# Redesigning a minibinder for a firefly glycolipid transfer protein domain

The target was a glycolipid transfer protein domain-containing protein from Lampyrinae.

Target sequence: MEYFGMDTYFRVFQRPFPHQTLFKIKTIDFIIPCRDFVHLLHEISMVFTLPRVTMQNHLEKVIDRYNENQDKFKFLEEMILTEQTDDNSPLITALLQLRRHLQFFLEYFEGICNDELLQEDTSIIAKFAYSNTLEPTHGWFLKLCYNLMICLFPKRTQFINKLGFSKENMQEFVLEDMHEFTFNLRCCANYLQHIYLVNGLEVLPRKKKMKIS

Starting binder sequence: MNKKERKKLFRAFKKLLKIAKKVLKKTGDSDEVDDDEETDDDMSEFDEAAREFVKELKKIKKKK

A model of the two together, with the target as the first chain:
Amino acid sequence: MEYFGMDTYFRVFQRPFPHQTLFKIKTIDFIIPCRDFVHLLHEISMVFTLPRVTMQNHLEKVIDRYNENQDKFKFLEEMILTEQTDDNSPLITALLQLRRHLQFFLEYFEGICNDELLQEDTSIIAKFAYSNTLEPTHGWFLKLCYNLMICLFPKRTQFINKLGFSKENMQEFVLEDMHEFTFNLRCCANYLQHIYLVNGLEVLPRKKKMKIS
Amino acid sequence: MNKKERKKLFRAFKKLLKIAKKVLKKTGDSDEVDDDEETDDDMSEFDEAAREFVKELKKIKKKK
Repeated sequence: MEYFGMDTYFRVFQRPFPHQTLFKIKTIDFIIPCRDFVHLLHEISMVFTLPRVTMQNHLEKVIDRYNENQDKFKFLEEMILTEQTDDNSPLITALLQLRRHLQFFLEYFEGICNDELLQEDTSIIAKFAYSNTLEPTHGWFLKLCYNLMICLFPKRTQFINKLGFSKENMQEFVLEDMHEFTFNLRCCANYLQHIYLVNGLEVLPRKKKMKIS
Repeated sequence: MNKKERKKLFRAFKKLLKIAKKVLKKTGDSDEVDDDEETDDDMSEFDEAAREFVKELKKIKKKK
């Protein structure tokens, strides 16, 4: 799809992340913007490939479960509550991981929107975002992977230009759309996190498996 | 960073990315890597690629 004029990659989304959290979130209203966000990450930089592929795999599990009974799973909370009694639910893990990765990018995008110094090196913002979201849940291997990946995160101007389809004079429009995107995603992510917390589903990284001999 | 330096750094990163995806697929997306024979070769290859990446990154930072 080609965009002309004032369009940004945020305008490609079929629908925004739901920002009205006073009501239950429809599962499809979460799935569609997740799919479009995964596509956005693919288009912006190959540097995002590791979190993108991880998010894609988890999203596929959510989609597959939703498609098994769309009426029963009309609302995201109902999916979670149905699965919470299964100790090894792939859905519970998939949604948890998907939300945590969304929160990483949320923090990164917010950091870019709020950076008054307009610093071209975004790796410090990315390290802060990582430390607040994914890092506490990662073991040594993923910590090493992410720390190396973050060293290659795009410069501010390159990142914003890419989000504006590399057209001239798009920086203000990209940042405005990014700000709205982060507001909607934060509302959605906070809703999901709350459901996990109140139901005792928020977990820490597992310790190394004990071998039984 | 010039075009040649960026290409070298990204080439090293692509190696790391390929190995990391292979390891994570074998561990079922778990970040706890077991000491089994199937992952030993991958982890050795990953360590070598990680050292290459850090080496290239240090060269770029030292020039600045």

All structures and binding outcomes described here were computed rather than measured.

1. The first trial made the replacement F13->G in the binder's first helix. The starting design, which served as the reference, had no reliably predicted position on the target, so no contacts could be assigned to F13. Computed binding went down, and the replacement was dropped. The variant could not be placed reliably either, leaving no contacts to explain the result. In general, glycine removes the side chain and tends to destabilize a helix, and either effect may have mattered.

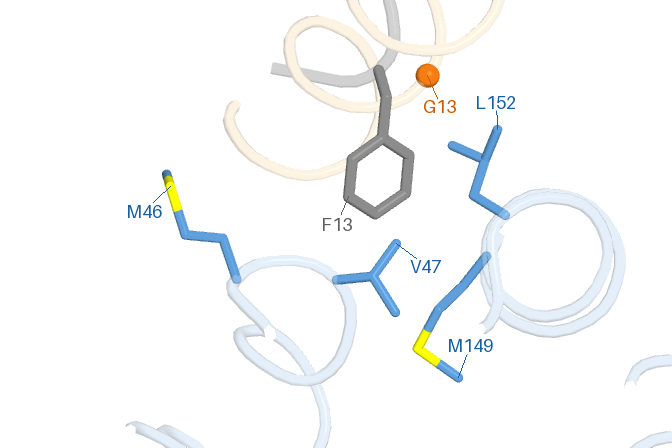
The F13->G site with target residues M46, V47, M149 and L152, showing the old side chain in gray, the new residue in orange and the target's residues in blue. Here and below, any dashes link polar atoms that lie close in one sampled model; some don't hold up in repeat predictions, and the text doesn't count them.

2. Next came L9->F + D29->F + M43->L, in the binder's first helix, connecting loop and second helix, respectively. With the starting design still the reference, none of the old residues had dependable target partners. The variant was predicted to bind worse and was set aside. Its position on the target remained uncertain, so no single replacement could be blamed. Adding aromatic side chains at these sites was not enough to produce a defined interface.

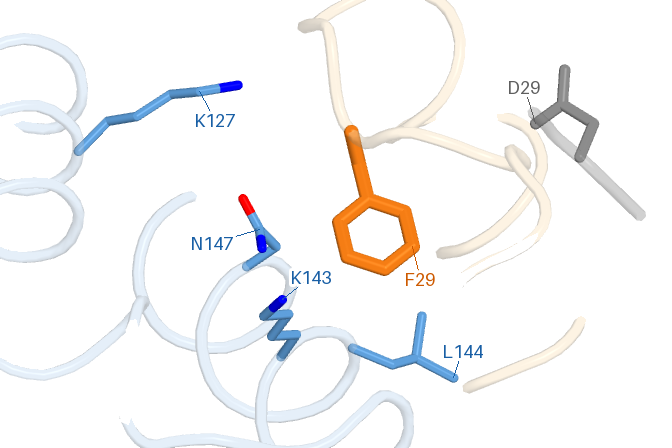
D29->F with target residues K127, K143, L144 and N147, with the old binder overlaid on the new pose.

3. The replacement F13->Y added a hydroxyl group to the first-helix phenylalanine, whose contacts were still undefined. This design was predicted to bind better and became the reference. The binder now had a well-defined position, with its Y13 resting against target V47, M149 and L152 and forming a hydrogen bond to the backbone of V47. Tyrosine probably suited the site because its ring could cover hydrophobic side chains while its hydroxyl reached a polar backbone group. Neither phenylalanine nor glycine offers that combination.

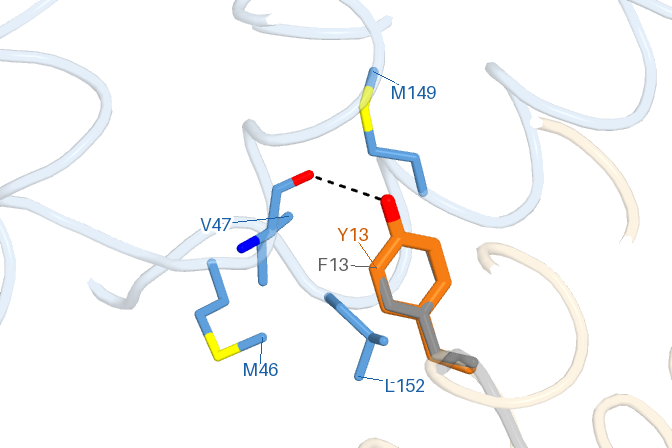
F13->Y with target residues M46, V47, M149 and L152.

4. This trial combined L9->I + F46->M + F53->L. In the reference, binder L9 touched target L152. On the binder's second helix, F46 lay against target F141, L144 and C145, while F53 met target L148, C151 and L152. Together the replacements were expected to hurt, and they were not kept. The variant no longer had a dependable position on the target. All the new residues were still hydrophobic, which suggested that size and shape mattered too, although their separate effects could not be told apart.

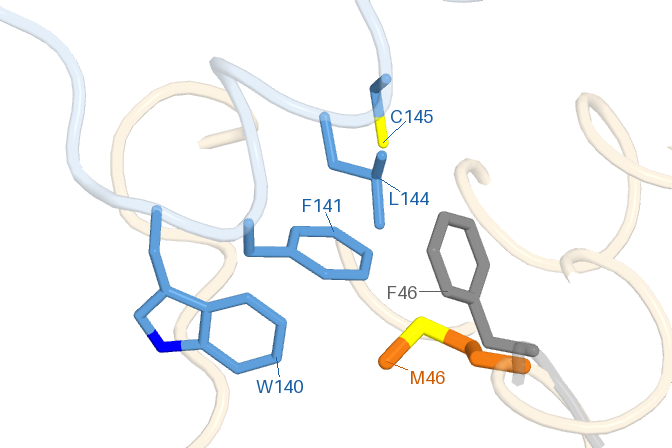
F46->M with target residues W140, F141, L144 and C145, with the variant overlaid on the earlier design's pose.

5. In the binder's loop, V33->I lengthened a side chain that sat against target F141. Computed binding went up, and I33 was carried forward in the new reference. Isoleucine touched the same target residue that valine had. Both are branched near the backbone, so the additional carbon may have covered the aromatic ring more fully while asking little adjustment of the loop.

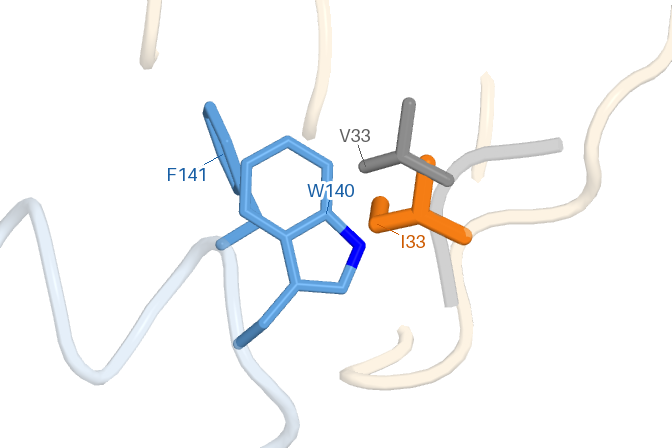
V33->I with target residues W140 and F141.

6. The replacement A50->V enlarged a second-helix residue that only grazed target L148. It was predicted to strengthen binding and joined the reference. Binder V50 made contact with both L144 and L148 of the target, and elsewhere binder R6 came to rest against target L152. The likely explanation was that alanine had left a gap beside the target's leucines, which valine's methyl groups helped fill.

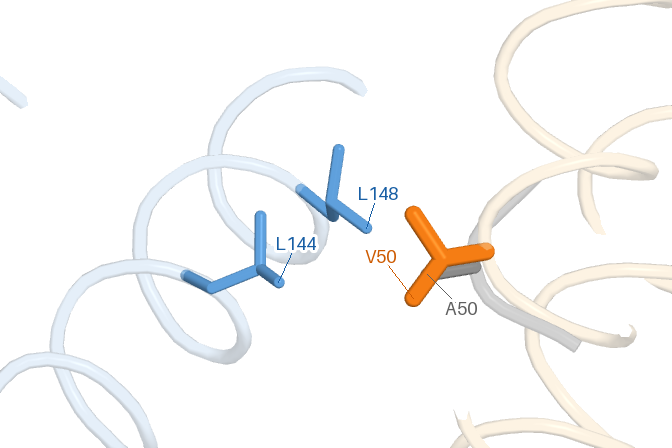
A50->V with target residues L144 and L148.

7. Here F53->L was tried alone, at a second-helix position where phenylalanine covered target L148 and L152. Computed binding fell sharply, so F53 stayed. The leucine variant could not be placed on the target with any certainty. Leucine is smaller and lacks a flat ring, and it probably could not span the same surface. This replacement may also have contributed to the loss in trial 4, though that did not clear the other replacements made there.

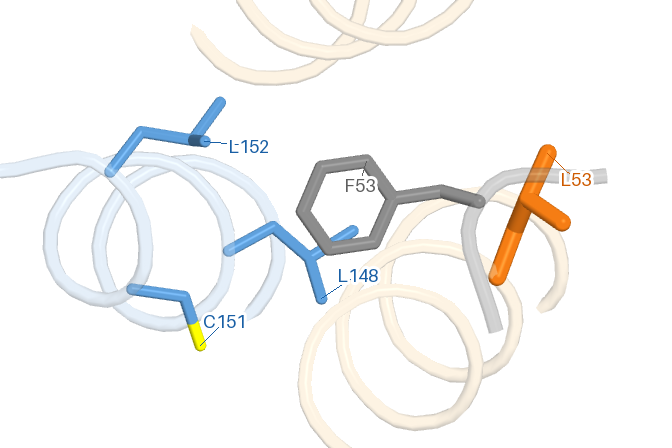
F53->L with target residues L148, C151 and L152, with the variant overlaid on the earlier design's pose.

8. The replacement M43->L, earlier part of trial 2, was now made by itself. Binder M43, near the start of the second helix, touched target W140 and F141. Predicted binding was about the same, and the reference kept its methionine. Leucine held on to target F141 but lost W140. The position appeared to tolerate either hydrophobic side chain, suggesting that its contact with the tryptophan was dispensable.

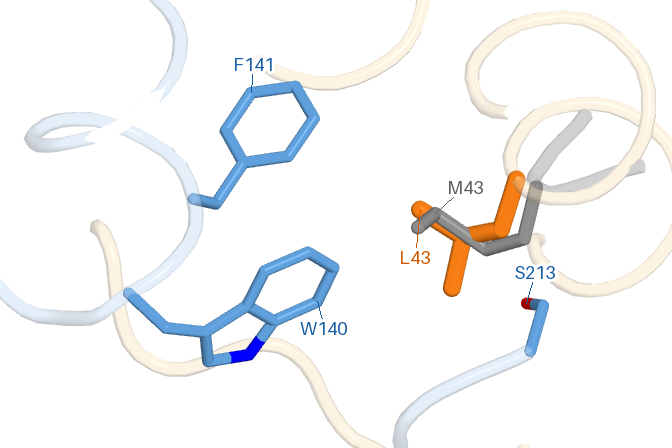
M43->L with target residues W140, F141 and S213.

9. Back in the binder's loop, E37->D shortened an acidic residue that had no lasting contact with the target. Computed binding hardly moved, and the replacement was not adopted. Aspartate found no consistent partner either. Keeping the same charge at a position outside the interface probably left the target facing much the same surface.

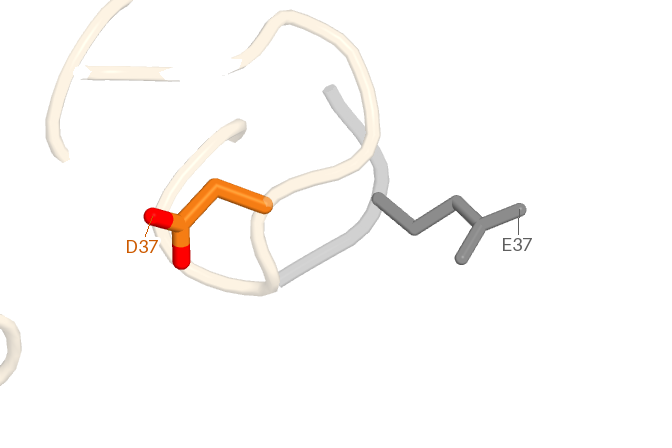
E37->D with the old binder overlaid on the new pose and no target residue near enough to draw.

10. The set F10->T + L16->F + L24->Y lay entirely in the first helix. Binder F10 had covered target M46, V47 and L152, binder L16 had brushed target L148, and binder L24 had leaned on target F141 and L142. The variant was predicted to bind far worse and was discarded. No reliable binding geometry remained. Threonine may have left a hydrophobic patch uncovered, or the larger rings at positions 16 and 24 may have crowded the interface, but the trial could not separate these possibilities.

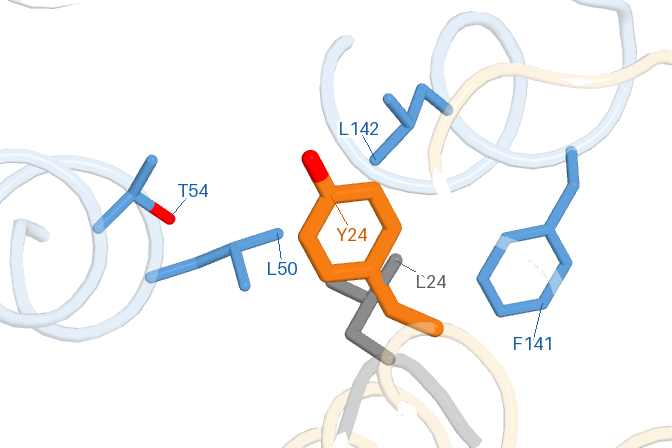
L24->Y with target residues L50, T54, F141 and L142.

11. With F46->L, the change fell on the second-helix ring that lay against target F141, L144 and C145. The replacement was expected to hurt badly, and F46 was retained. Once again the binder lost its defined position on the target. Phenylalanine probably supplied both the reach to cover this patch and an aromatic partner for target F141. The methionine tried here in trial 4 also lacked a ring, which fit that reading, although it had come with other replacements.

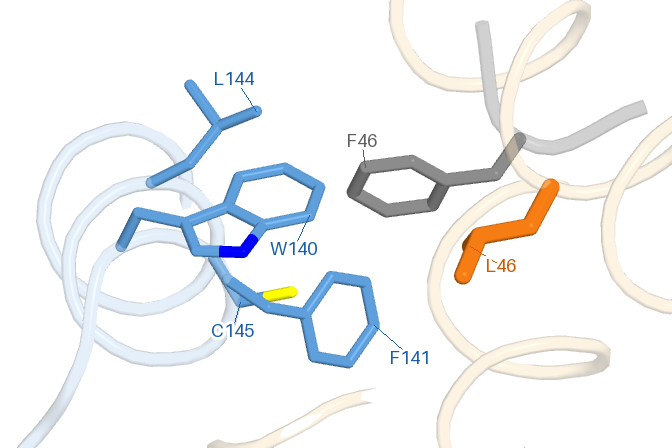
F46->L with target residues W140, F141, L144 and C145.

12. This trial made K14->R + A20->S + D31->P. In the binder's first helix, K14 touched target M46, and A20 lightly brushed target F141 and C145. In its loop, D31 lay against target L142 and hydrogen-bonded to the backbone of target G139. The combination was predicted to bind better and became the reference. Binder R14 and S20 kept their predecessors' contacts, while P31 settled against target W140 and F141. The binder also shifted: its L16 engaged target L148, and its D29 moved against target G139, exchanging a hydrogen bond with target N57 for one with the G139 backbone. Binder R6 lost its contact and hydrogen bond with target L152. Proline may have stiffened the loop and offered the aromatic rings a nonpolar surface, but the gain could be credited only to the whole set.

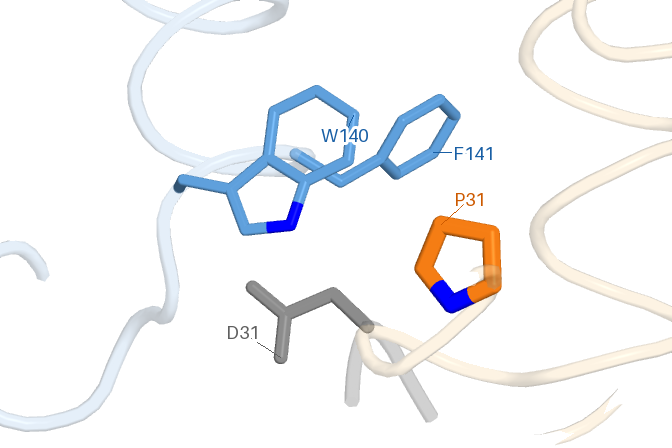
D31->P with target residues W140 and F141, with the old binder overlaid on the new pose.

13. The next combination was K21->L + E32->G + E37->D. Binder K21, in the first helix, just reached target T49 and L50. In the binder's loop, E32 hydrogen-bonded to target W140, and E37 had no regular partner. Computed binding was essentially unchanged, so the reference stood. The new L21 sat against target L50, but G32 and D37 made no lasting contacts, and binder Y13 lost its packing against target V47. A hydrophobic gain may have offset the losses, or none of these contacts may have counted for much.

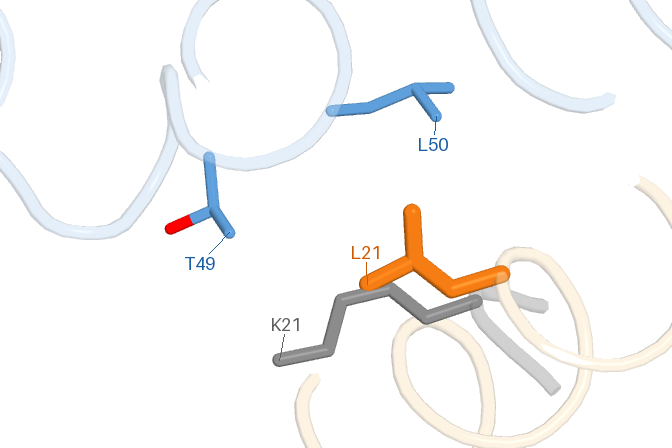
K21->L with target residues T49 and L50.

14. In E37->D + E38->L + K61->R, the replacements fell on neighbouring glutamates in the binder's loop and a lysine late in its second helix. None had touched the target consistently. The set was expected to help, and all of it passed into the reference. Binder L38 now lay against target W140 and F141, binder R61 skimmed target C151, and D37 remained unengaged. The binder shifted again, bringing its S20 against target L50. Binder D29 gave up its hydrogen bonds to the backbone of target G139 and L142, instead touching target T54 and bonding to N57 again. Leucine was a plausible source of the gain, since it put a hydrophobic side chain beside aromatic rings and E37->D alone had made little difference earlier. It was never tried separately, however.

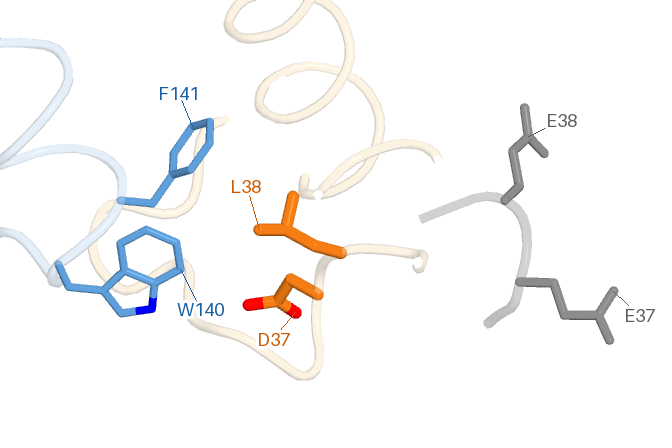
E38->L and E37->D with target residues W140 and F141, with the old binder overlaid on the new pose.

15. The replacements F10->M + L24->I + R61->E involved both binder helices. Binder F10 covered target M46, V47 and L152, binder L24 met target L50 and L142, and binder R61 made glancing contact with target C151. The variant was predicted to bind about as well as the reference and was not taken forward. Binder M10 and I24 kept the same partners, while E61 had no steady one. Elsewhere, binder R6 gained a hydrogen bond to the backbone of target L152, binder I33 reached target L142, and binder F53 reached target C151. Positions 10 and 24 seemed to accept hydrophobic residues of similar size, and the added contacts brought no clear net benefit.

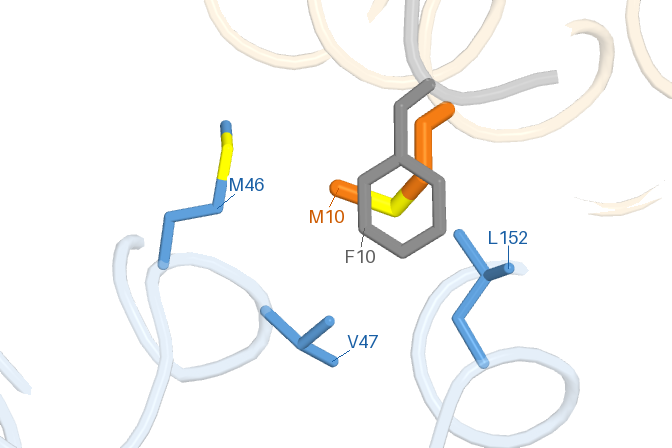
F10->M with target residues M46, V47 and L152.

The best design overall was the reference from trial 14, which carried F13->Y + K14->R + A20->S + D31->P + V33->I + E37->D + E38->L + A50->V + K61->R. It was predicted to bind far better than the starting design, and its interface was modelled with confidence.

Final binder sequence: MNKKERKKLFRAYRKLLKISKKVLKKTGDSPEIDDDDLTDDDMSEFDEAVREFVKELKKIRKKK

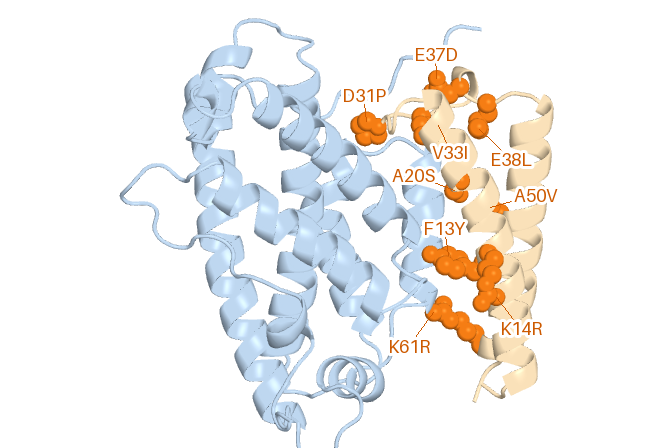
The whole final complex, with the target in pale blue, the binder in pale orange and the side chains that differ from the start as orange spheres.

Against this target, the predictions favored a mostly hydrophobic binder face built around aromatic residues at positions 13, 46 and 53. Tyrosine at 13 covered target M46, V47, M149 and L152 and hydrogen-bonded to the V47 backbone. Phenylalanine at 46 covered target W140, F141, L144 and C145, and phenylalanine at 53 spanned target L148 and L152. Modest increases in hydrophobic size were also favored, with valine at binder position 50 against target L144 and L148, and isoleucine at 33 against target F141.

The favored binder loop gathered around target G139, W140 and F141. In the final model, binder P31 made a backbone hydrogen bond with target G139, binder D35 hydrogen-bonded to target W140, and binder L38 lay against both rings, although the support for P31 and L38 came only from combined replacements. Binder positions 10, 24 and 43 appeared to tolerate similar hydrophobic side chains, and position 37 accepted either acidic residue.

The predictions argued most clearly against shrinking binder F46 or F53 to leucine, and they also disfavored glycine at 13. A small polar residue at 10 combined with larger rings at 16 and 24 was likewise expected to hurt badly. Overall, they favored keeping the aromatic anchors and filling the small gaps around them with nonpolar side chains.